Substitutions in an antibody against a mannitol phosphotransferase component

The starting design is an antibody Fv that sits across helices and loops of the mannitol-specific phosphotransferase enzyme IIA component from Mycoplasma pneumoniae. All structures and binding effects here are computed, and none has been measured.

Target: MKLLKNNIYINVYLKNKQEIFEFVFKKFKEDGAVLDSFLPAIVERDKAASVAIGNYLFLPHPVYDEIANIQKEKMVFIGLKDVINIDGQPIKFICGLALKGEHQMDALQSLAIAFSDPEEVEKLVKDKDLTQDKVLEFLAKHN

Starting design: VH: QVQLVQSGAEVKKPGASVKVSCKAFGYTFKLYGIHWVRQAPGQGLEWVGWIALKKGFANYAQKFQGRVTMTRDTSISTAYMELSRLRSDDTAVYYCARLDLSMMKLDIWGQGTMVTVSS VL: DIQMTQSPSSVSASVGDRVTIACRASESIFAAVNWYQQRPGKAPQLLIYAASNLQSGVPSRFSGSGSGTDFTLTINSLQPEDFATYYCQQGVSFRATFGGGTKLEIK

Here is the predicted structure of the unmutated complex.
């Protein structure tokens, strides 16, 4: 599953984990992608093991086999206005996943590849002229 | 039933290369990562690097940059680690371990491959 | 990379004892710590992931706790089969850094 340009949001102001989950859920709900139960599903997944996985990345997603809440598959990418601290990690980027089974694991792998070089992530964090196209270029690197 | 099975022990001379294999059984190989971790005799665990199995992208610990190459063959569910220009302090047991990318844990380990580098 | 410091390097204890092993990360990792048991001559086995979650099949006498930089593995009511070396490992940034290990000897 590929990230669409119109699902990339830049300079978004979000203060904490709750606002992030609600924003991700709202974007998926507006497109008819998810049921209301998707929001508690991603909250519960994060409680089991934080989705703040390092290199400025926060990854809201449900447990692998909990797919009943997904009506159509979507991804959302958010570039925050400011770096914030979530679960002891600096966060600048959020990638929310409404993906089923193997498509979710494939996306996680692609994100791991894209975010694997800390120096390249730092460049993206510090880019004051970040655009949707720059995000797509960054995500496609090595993929 | 889920397991990783590694190739057998190797004895090598300094300056040679070794290629260790790690074959996966009982799960969809390409959806996971593989970490390589080594343990010199009487020592702790040392991370060597990891490989993302669908695309073949690999990332290595700085200590091994330029000497290690990690690859895979998804058609036979097998990952490989090749270490070149071997020296005596490369003598270790080399493990492969499956990375669960969702939970960020190494939940399945191979049995280990002893690599001995001696003159 | 994040450095993981374990203490003690070794401990001797009796069957039935409670043993606590500490691990400190060089920077905050919230709860991204995994714990492994390695019996002599065997591969490591996952015990605990994300600081406190017990891996399937691991006895309930094992528990993990901690947040931020300081983490502990606790074994309640030590058994003879718990003779092993224990490792913590940071699980952030798709890289793996291990602590130096704690060798547990049973008296």
């Amino acid at each position: 599953m590929k990230l669409l340009k119109n699902n990339i949001y830049i300079n978004v102001y979000l203060k904490n984990k709750q606002e992030i989950f609600e924003f991700v859920f709202k974007k998926f709900k507006e497109d008819g992608a998810v049921l209301d139960s998707f929001l508690p599903a991603i909250v519960e997944r994060d409680k089991a093991a934080s989705v703040a996985i390092g290199n400025y990345l926060f990854l809201p997603h449900p447990v692998y086999d909990e797919i009943a809440n997904i009506q159509k598959e979507k991804m959302v990418f958010i570039g925050l206005k400011d770096v914030i601290n979530i679960d002891g990690q600096p966060i600048k980027f959020i990638c929310g996943l409404a993906l089923k089974g193997e498509h979710q694991m494939d996306a996680l792998q692609s994100l791991a590849i894209a975010f694997s070089d800390p120096e390249e992530v730092e460049k993206l964090v510090k880019d004051k002229d970040l655009t949707q196209d720059k995000v797509l270029e960054f995500l496609a690197k090595h993929n | 039933q889920v397991q990783l099975v590694q190739s057998g022990a190797e004895v090598k001379k300094p300056g040679a290369s070794v290629k260790v294999s790690c074959k996966a059984f009982g799960y969809t190989f390409k959806l996971y990562g593989i970490h390589w971790v080594r343990q010199a005799p009487g020592q702790g665990l040392e991370w060597v690097g990891w490989i993302a199995l669908k695309k073949g992208f690999a990332n290595y610990a700085q200590k091994f940059q330029g000497r290690v190459t990690m690859t895979r063959d998804t058609s036979i569910s097998t990952a490989y680690m090749e270490l070149s220009r071997l020296r005596s302090d490369d003598t270790a047991v080399y493990y492969c371990a499956r990375l669960d990318l969702s939970m960020m844990k190494l939940d399945i380990w191979g049995q280990g491959t002893m690599v001995t580098v001696s003159s | 990379d994040i450095q993981m410091t374990q203490s003690p390097s070794s401990v001797s204890a009796s069957v039935g004892d409670r043993v606590t092993i500490a691990c400190r990360a060089s920077e905050s990792i919230f709860a991204a710590v995994n714990w492994y048991q390695q019996r002599p001559g065997k591969a490591p086995q996952l015990l605990i992931y994300a600081a406190s979650n017990l891996q399937s099949g691991v006895p309930s006498r094992f528990s993990g706790s901690g947040s931020g930089t300081d983490f502990t593995l606790t074994i309640n009511s030590l058994q003879p089969e718990d003779f092993a070396t224990y490792y913590c490992q940071q699980g952030v940034s798709f890289r793996a850094t291990f602590g130096g290990g704690t060798k547990l000897e049973i008296k």

Numbering runs sequentially along each chain. Antibody residues are marked heavy or light, and unmarked residues belong to the target. The heavy chain covers the helical stretch from Glu102 to Ser116, with backbone hydrogen bonds to Gln109, and its CDR-H3 reaches Arg45 and His61. The light chain mainly meets the loops around Ser50 and Asp87. Each candidate is made from, and compared with, the best design so far, called the parent.

1. Is light F94M, replacing a CDR-L3 ring that rests on Ile53 and Ala112, tolerated without loss of affinity? No, predicted affinity falls. Methionine keeps only Ala112, and light Ser93 loses its backbone hydrogen bond with Ile53. The ring probably bridges loop and helix better than a flexible chain.

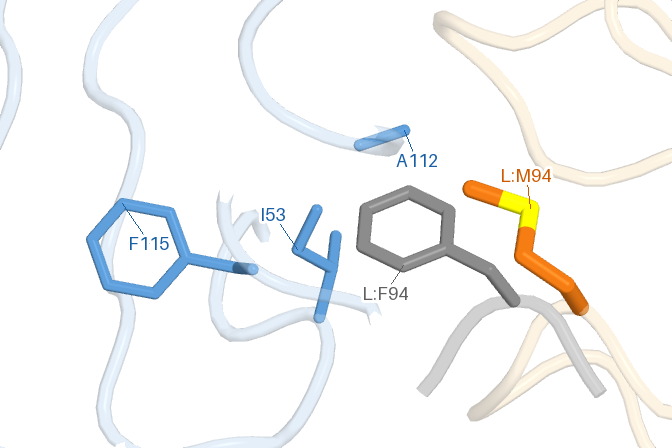
Light F94M beside Ile53, Ala112 and Phe115, with the old side chain gray, the new one orange and target residues blue. Each close-up shows one of several predicted models, with close polar atoms joined by dashes; the description keeps to bonds found in a majority of the models.

2. Can you order light F30G, removing a CDR-L1 ring that lies against Ser50 and Asp87, without losing binding? Yes, binding is expected to improve slightly, and this becomes the parent. Glycine only grazes the target, but heavy Met104 and light Val92 now reach Ile53, and light Ser28 bonds to the Gly88 backbone. Less bulk may let these neighbours settle closer.

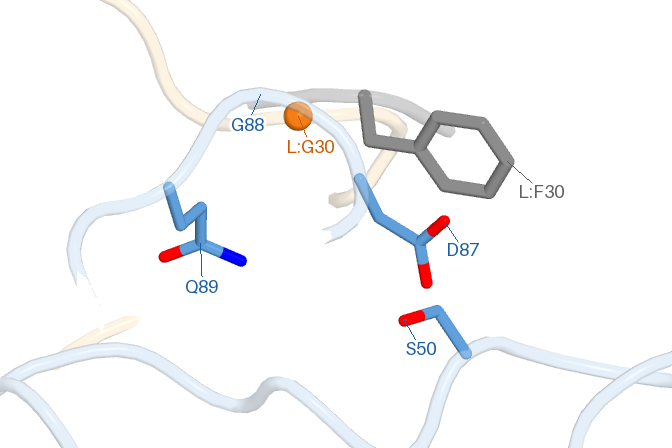
Light F30G with Ser50, Asp87, Gly88 and Gln89.

3. Does light N53I, where CDR-L2 hydrogen-bonds to the Ala48 backbone, raise, lower or preserve binding? It lowers predicted binding. Isoleucine lies against Ala48 and Ala49, but its side chain cannot hydrogen-bond, and the packing apparently fails to compensate.

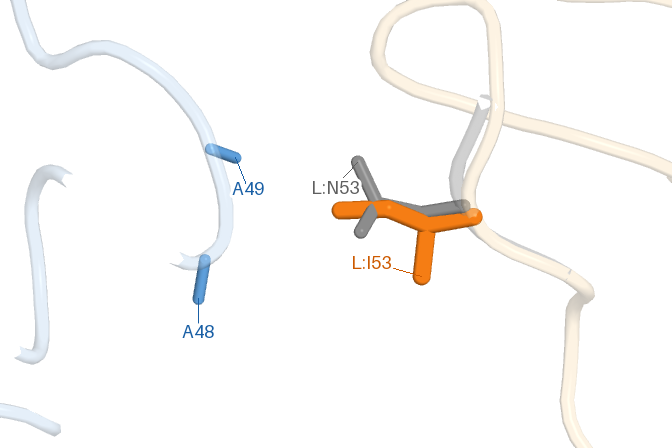
Light N53I with Ala48 and Ala49.

4. Following heavy A52Q, at a CDR-H2 alanine tucked against Gln109 and Ile113, how does the candidate compare with the parent? It is predicted to bind far worse. Glutamine makes its own hydrogen bond to Gln109, but those from the backbones of heavy Leu53 and Lys54 disappear. The longer side chain probably crowds the loop away from the helix.

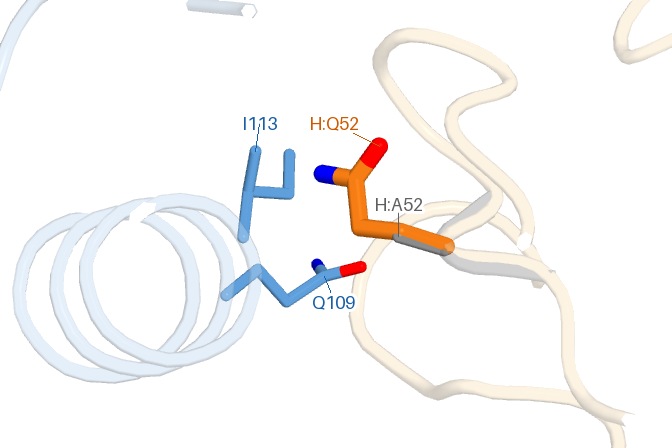
Heavy A52Q with Gln109 and Ile113.

5. After heavy A52Q is paired with heavy F57H, at a ring touching Ile113 and His142, does the antibody bind more or less avidly? Far less avidly, the model suggests. Histidine adds a hydrogen bond to the His142 backbone, yet heavy Lys54 again loses its bond to Gln109. The glutamine, harmful alone, is the likely cause.

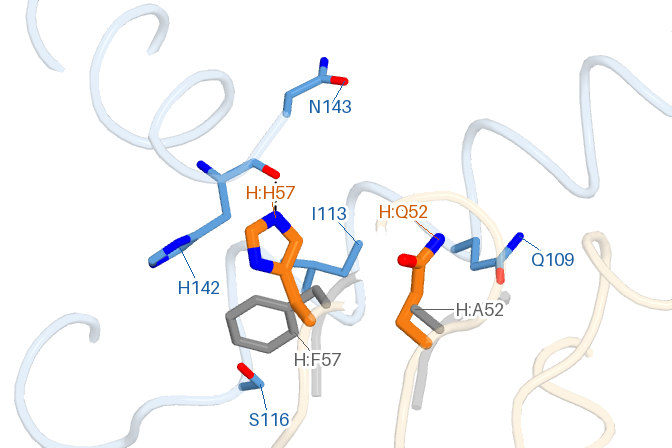
Heavy A52Q and F57H with Gln109, Ile113 and His142.

6. Does heavy M103L, where CDR-H3 leans on Arg45, reduce affinity? No, predicted affinity seems steady, and the parent stays. Leucine only brushes Arg45 and Ala49, which suggests that the methionine's contact contributes little.

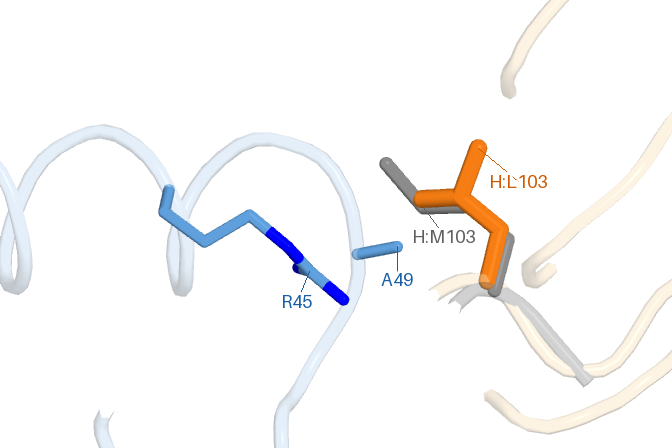
Heavy M103L with Arg45 and Ala49.

7. Is heavy K54N tolerated together with light S28L, G30N and V92Y? In the parent, the lysine forms a salt bridge with Asp106, the serine bonds to Gly88, the glycine skims that same loop, and the valine touches Ile53. Predicted affinity drops. Light Tyr92 gains hydrogen bonds to Gly54 and Gln89, but the salt bridge gives way to a hydrogen bond and heavy Ser102 loses His61. These losses may outweigh the gains, though no single substitution can be blamed.

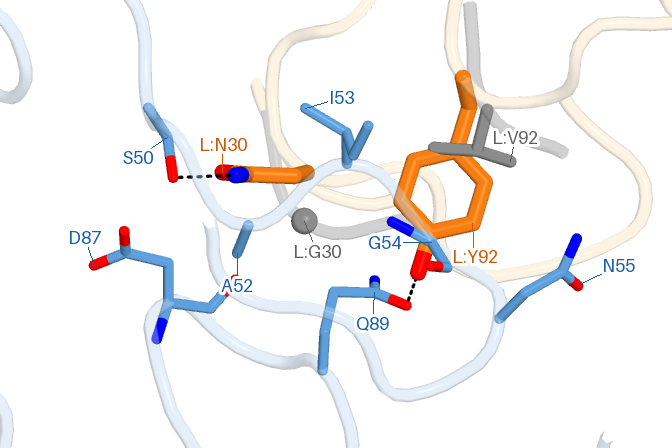
Light V92Y and G30N with Ser50, Ile53, Gly54 and Gln89.

8. Can you order light G30W, at the glycine skimming Asp87, Gly88 and Gln89, without worrying about binding? No, binding is expected to drop. Tryptophan covers Asp87 and Gly88 and bonds to the Asp87 backbone, but light Val92 loses Ile53 and light Ser28 loses its Gly88 bond. Bulk here again seems to cost the neighbours their contacts.

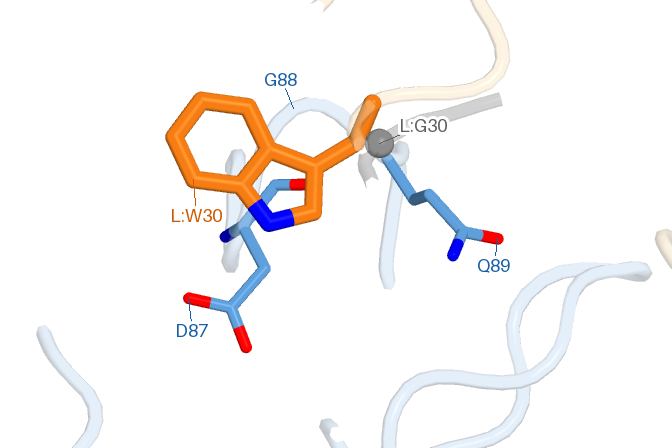
Light G30W with Asp87, Gly88 and Gln89.

9. Do heavy L31W and S102V with light S28N and N53V raise, lower or preserve binding? The leucine touches Glu102 and Met105, while heavy Ser102 hydrogen-bonds to Arg45 and His61, light Ser28 to Gly88, and light Asn53 to Ala48. The set lowers predicted binding sharply. Tryptophan adds contact with Asp106, but all those hydrogen bonds vanish and the antibody shifts. Losing several polar anchors together is a plausible cause.

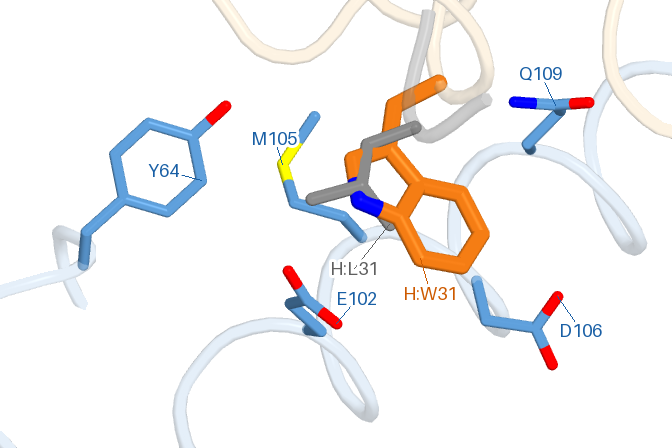
Heavy L31W with Glu102, Met105, Asp106 and Gln109.

10. Following heavy L31N and L101F, the first at a contact with Glu102 and Met105 and the second with Leu108 and Gln109, how does the candidate compare? It is predicted to bind better and becomes the parent. Asparagine keeps Met105, while phenylalanine keeps both partners and adds Ala112. Fuller coverage of the helix may explain the gain, although neither substitution is tested alone.

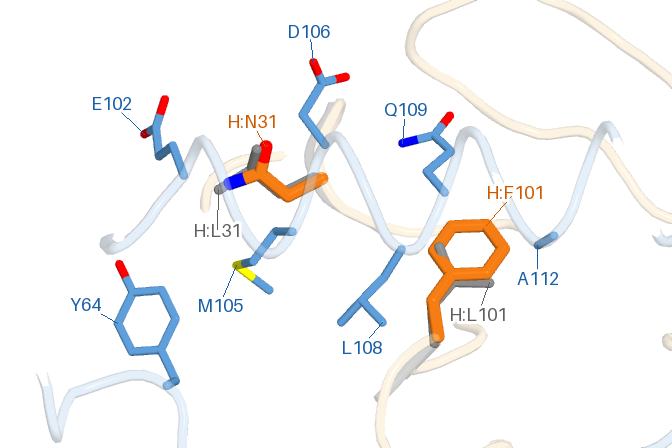
Heavy L31N and L101F with Glu102, Met105, Leu108, Gln109 and Ala112.

11. After heavy M104R, at a CDR-H3 contact with Ile53, is binding more or less avid? Apparently neither: modelled binding is about the same, and the parent stays. Arginine retains the contact and bonds to the backbones of Ser50 and Ile53. The cost of taking its charge out of water may offset those bonds.

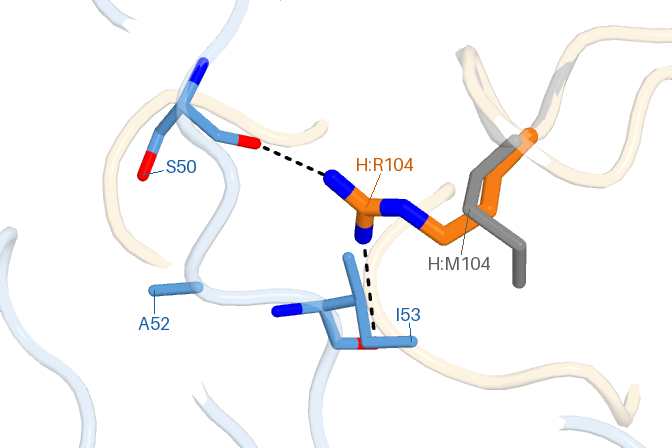
Heavy M104R with Ser50, Ala52 and Ile53.

12. Does heavy K55Y, where CDR-H2 lies along Ile113 and Asn143, reduce affinity? No, computed affinity holds, and the parent is kept. Tyrosine hydrogen-bonds to Asp106 and Ser110 but leaves Asn143, and heavy Phe57 loses His142. This looks like an even trade.

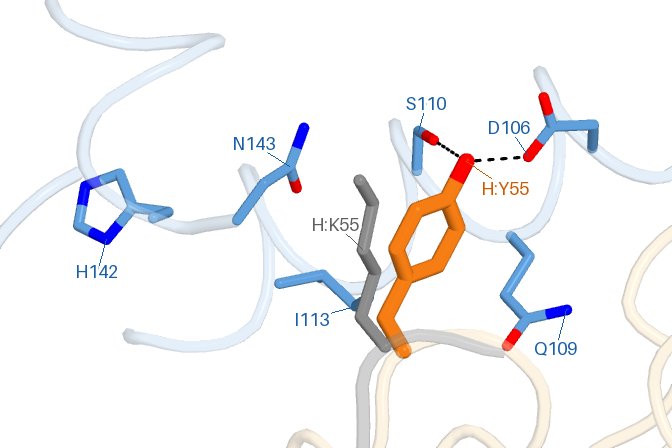
Heavy K55Y with Asp106, Ser110, Ile113 and Asn143.

13. Are heavy N31R and F57Y tolerated alongside light I29Y and A50W? In order, the old residues touch Met105, rest on Ile113 and His142, graze Gln89, and meet Ala49. Yes, predicted affinity is about unchanged, and none is carried forward. Arginine gains a salt bridge with Glu102 and a hydrogen bond to Tyr64, and tryptophan reaches Ser50, but heavy Tyr32 loses Met105. The contacts do not readily explain the lack of gain.

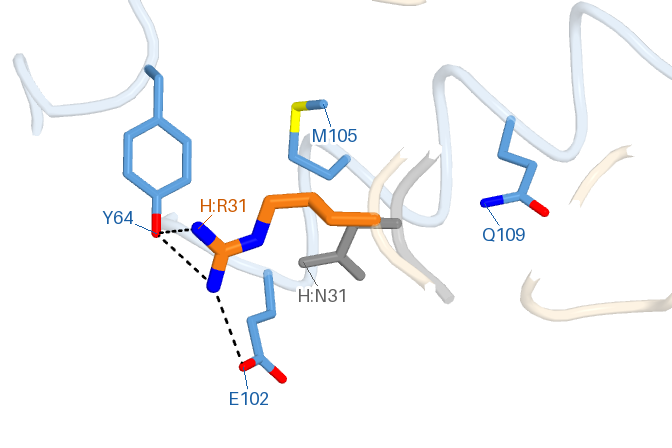
Heavy N31R with Tyr64, Glu102 and Met105.

14. Can you order heavy K55Y with light A31D, changing the lysine on Ile113 and Asn143 and a CDR-L1 alanine just reaching Asp87, without losing binding? Yes, binding is expected to hold steady, and the parent stays. Tyrosine again bonds to Asp106 and Ser110, and aspartate bonds to the Ser50 backbone. Heavy Trp50 loses Ala112 and heavy Phe101 loses Leu108, perhaps cancelling the benefit.

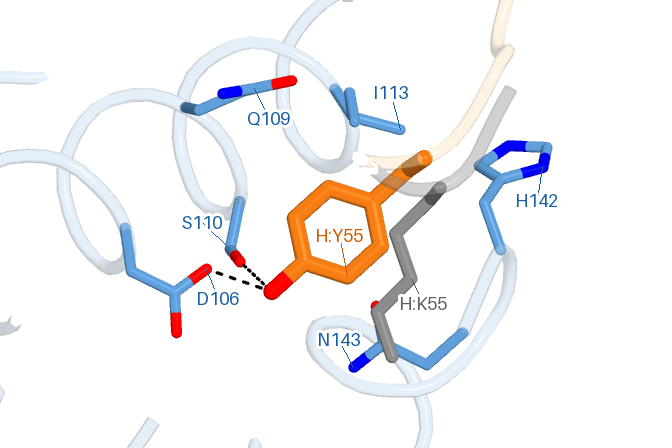
Heavy K55Y with Asp106, Gln109, Ser110 and Ile113.

15. Do heavy W50V, A52Q and M103E with light G30Y raise, lower or preserve binding? The tryptophan touches Ala112, the alanine Gln109 and Ile113, and the methionine Arg45, while the glycine skims the Asp87 loop. They lower predicted binding greatly. The antibody cannot be placed reliably, so its new contacts are unknown. Heavy A52Q is a likely contributor, given its effect alone.

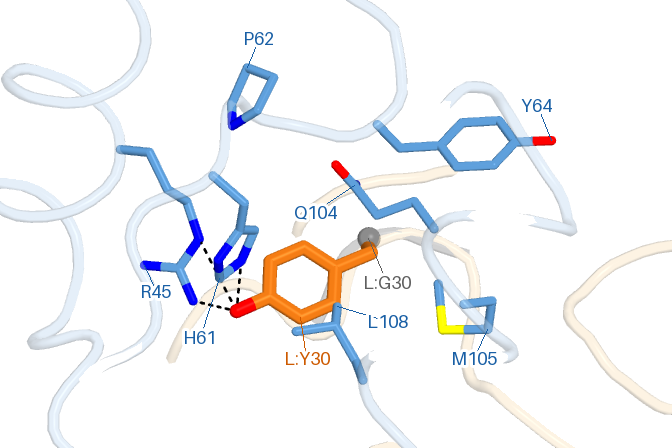
Light G30Y, with the parent laid onto the candidate's pose, near Arg45, His61, Tyr64 and Met105.

16. Following heavy K55S, which shortens the side chain on Ile113 and Asn143, how does the candidate compare? It is predicted to bind comparably, and the parent remains. Serine scarcely reaches the target, while heavy Lys30 gains a salt bridge with Glu102. Since lysine, tyrosine and serine fare alike, this position seems permissive.

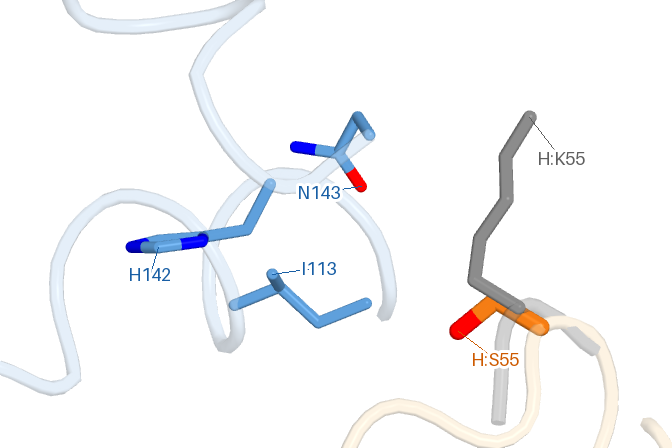
Heavy K55S with Ile113, His142 and Asn143.

17. After heavy M103F and M104R with light A31D and V92L, is binding more or less avid? The old residues touch Arg45, Ile53, Asp87 (faintly) and Gly54, respectively. Binding is predicted to be more avid, and all four are kept. Phenylalanine spans Arg45 and Ala49, arginine and aspartate both hydrogen-bond to the Ser50 backbone, and leucine covers Ile53, Gly54 and Gln89. Heavy M104R alone and light A31D in a pair bring no gain, so the benefit may come from the added packing or from the combination.

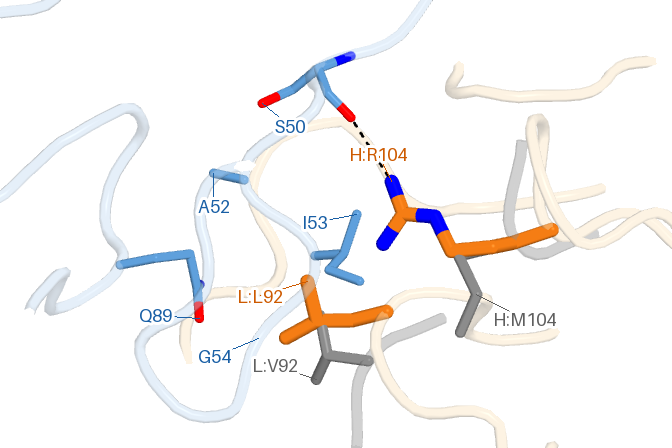
Light V92L and heavy M104R with Ser50, Ile53, Gly54 and Gln89.

Candidate 17 is the best overall and is predicted to bind far better than the start, with a confidently modelled interface. It carries heavy L31N, L101F, M103F and M104R, and light F30G, A31D and V92L.

Final design: VH: QVQLVQSGAEVKKPGASVKVSCKAFGYTFKNYGIHWVRQAPGQGLEWVGWIALKKGFANYAQKFQGRVTMTRDTSISTAYMELSRLRSDDTAVYYCARLDFSFRKLDIWGQGTMVTVSS VL: DIQMTQSPSSVSASVGDRVTIACRASESIGDAVNWYQQRPGKAPQLLIYAASNLQSGVPSRFSGSGSGTDFTLTINSLQPEDFATYYCQQGLSFRATFGGGTKLEIK

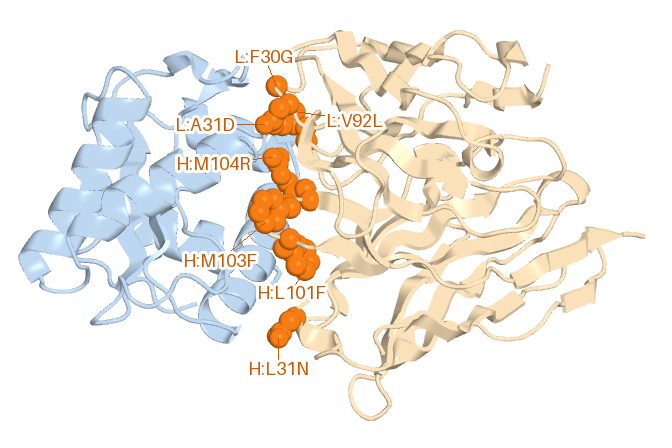
The whole final complex, with the target pale blue, the antibody pale orange and side chains that differ from the start as orange spheres.

Along the target's helix, the predictions favor a close fit around Gln109, held by the backbones of heavy Lys30, Leu53 and Lys54, with a small alanine at heavy 52. The best design also keeps the salt bridge from heavy Lys54 to Asp106 and lays heavy Phe57 and Phe101 over the nonpolar surface of Leu108, Ala112 and Ile113. Heavy 55 accepts varied side chains.

Across the target's loops, they favor phenylalanine at light 94, a hydrogen-bonding asparagine at light 53 and, modestly, glycine at light 30. Heavy Phe103 and Arg104 with light Asp31 and Leu92 are favored as a group, combining packing with bonds to the Ser50 backbone. Heavy Ser102 appears worth keeping for its bonds to Arg45 and His61, though that evidence comes only from combined substitutions.

The predictions argue against glutamine at heavy 52, large rings at light 30 and exchanging polar anchors for nonpolar side chains. A new hydrogen bond often brings no predicted gain, especially when neighbouring residues lose their own contacts.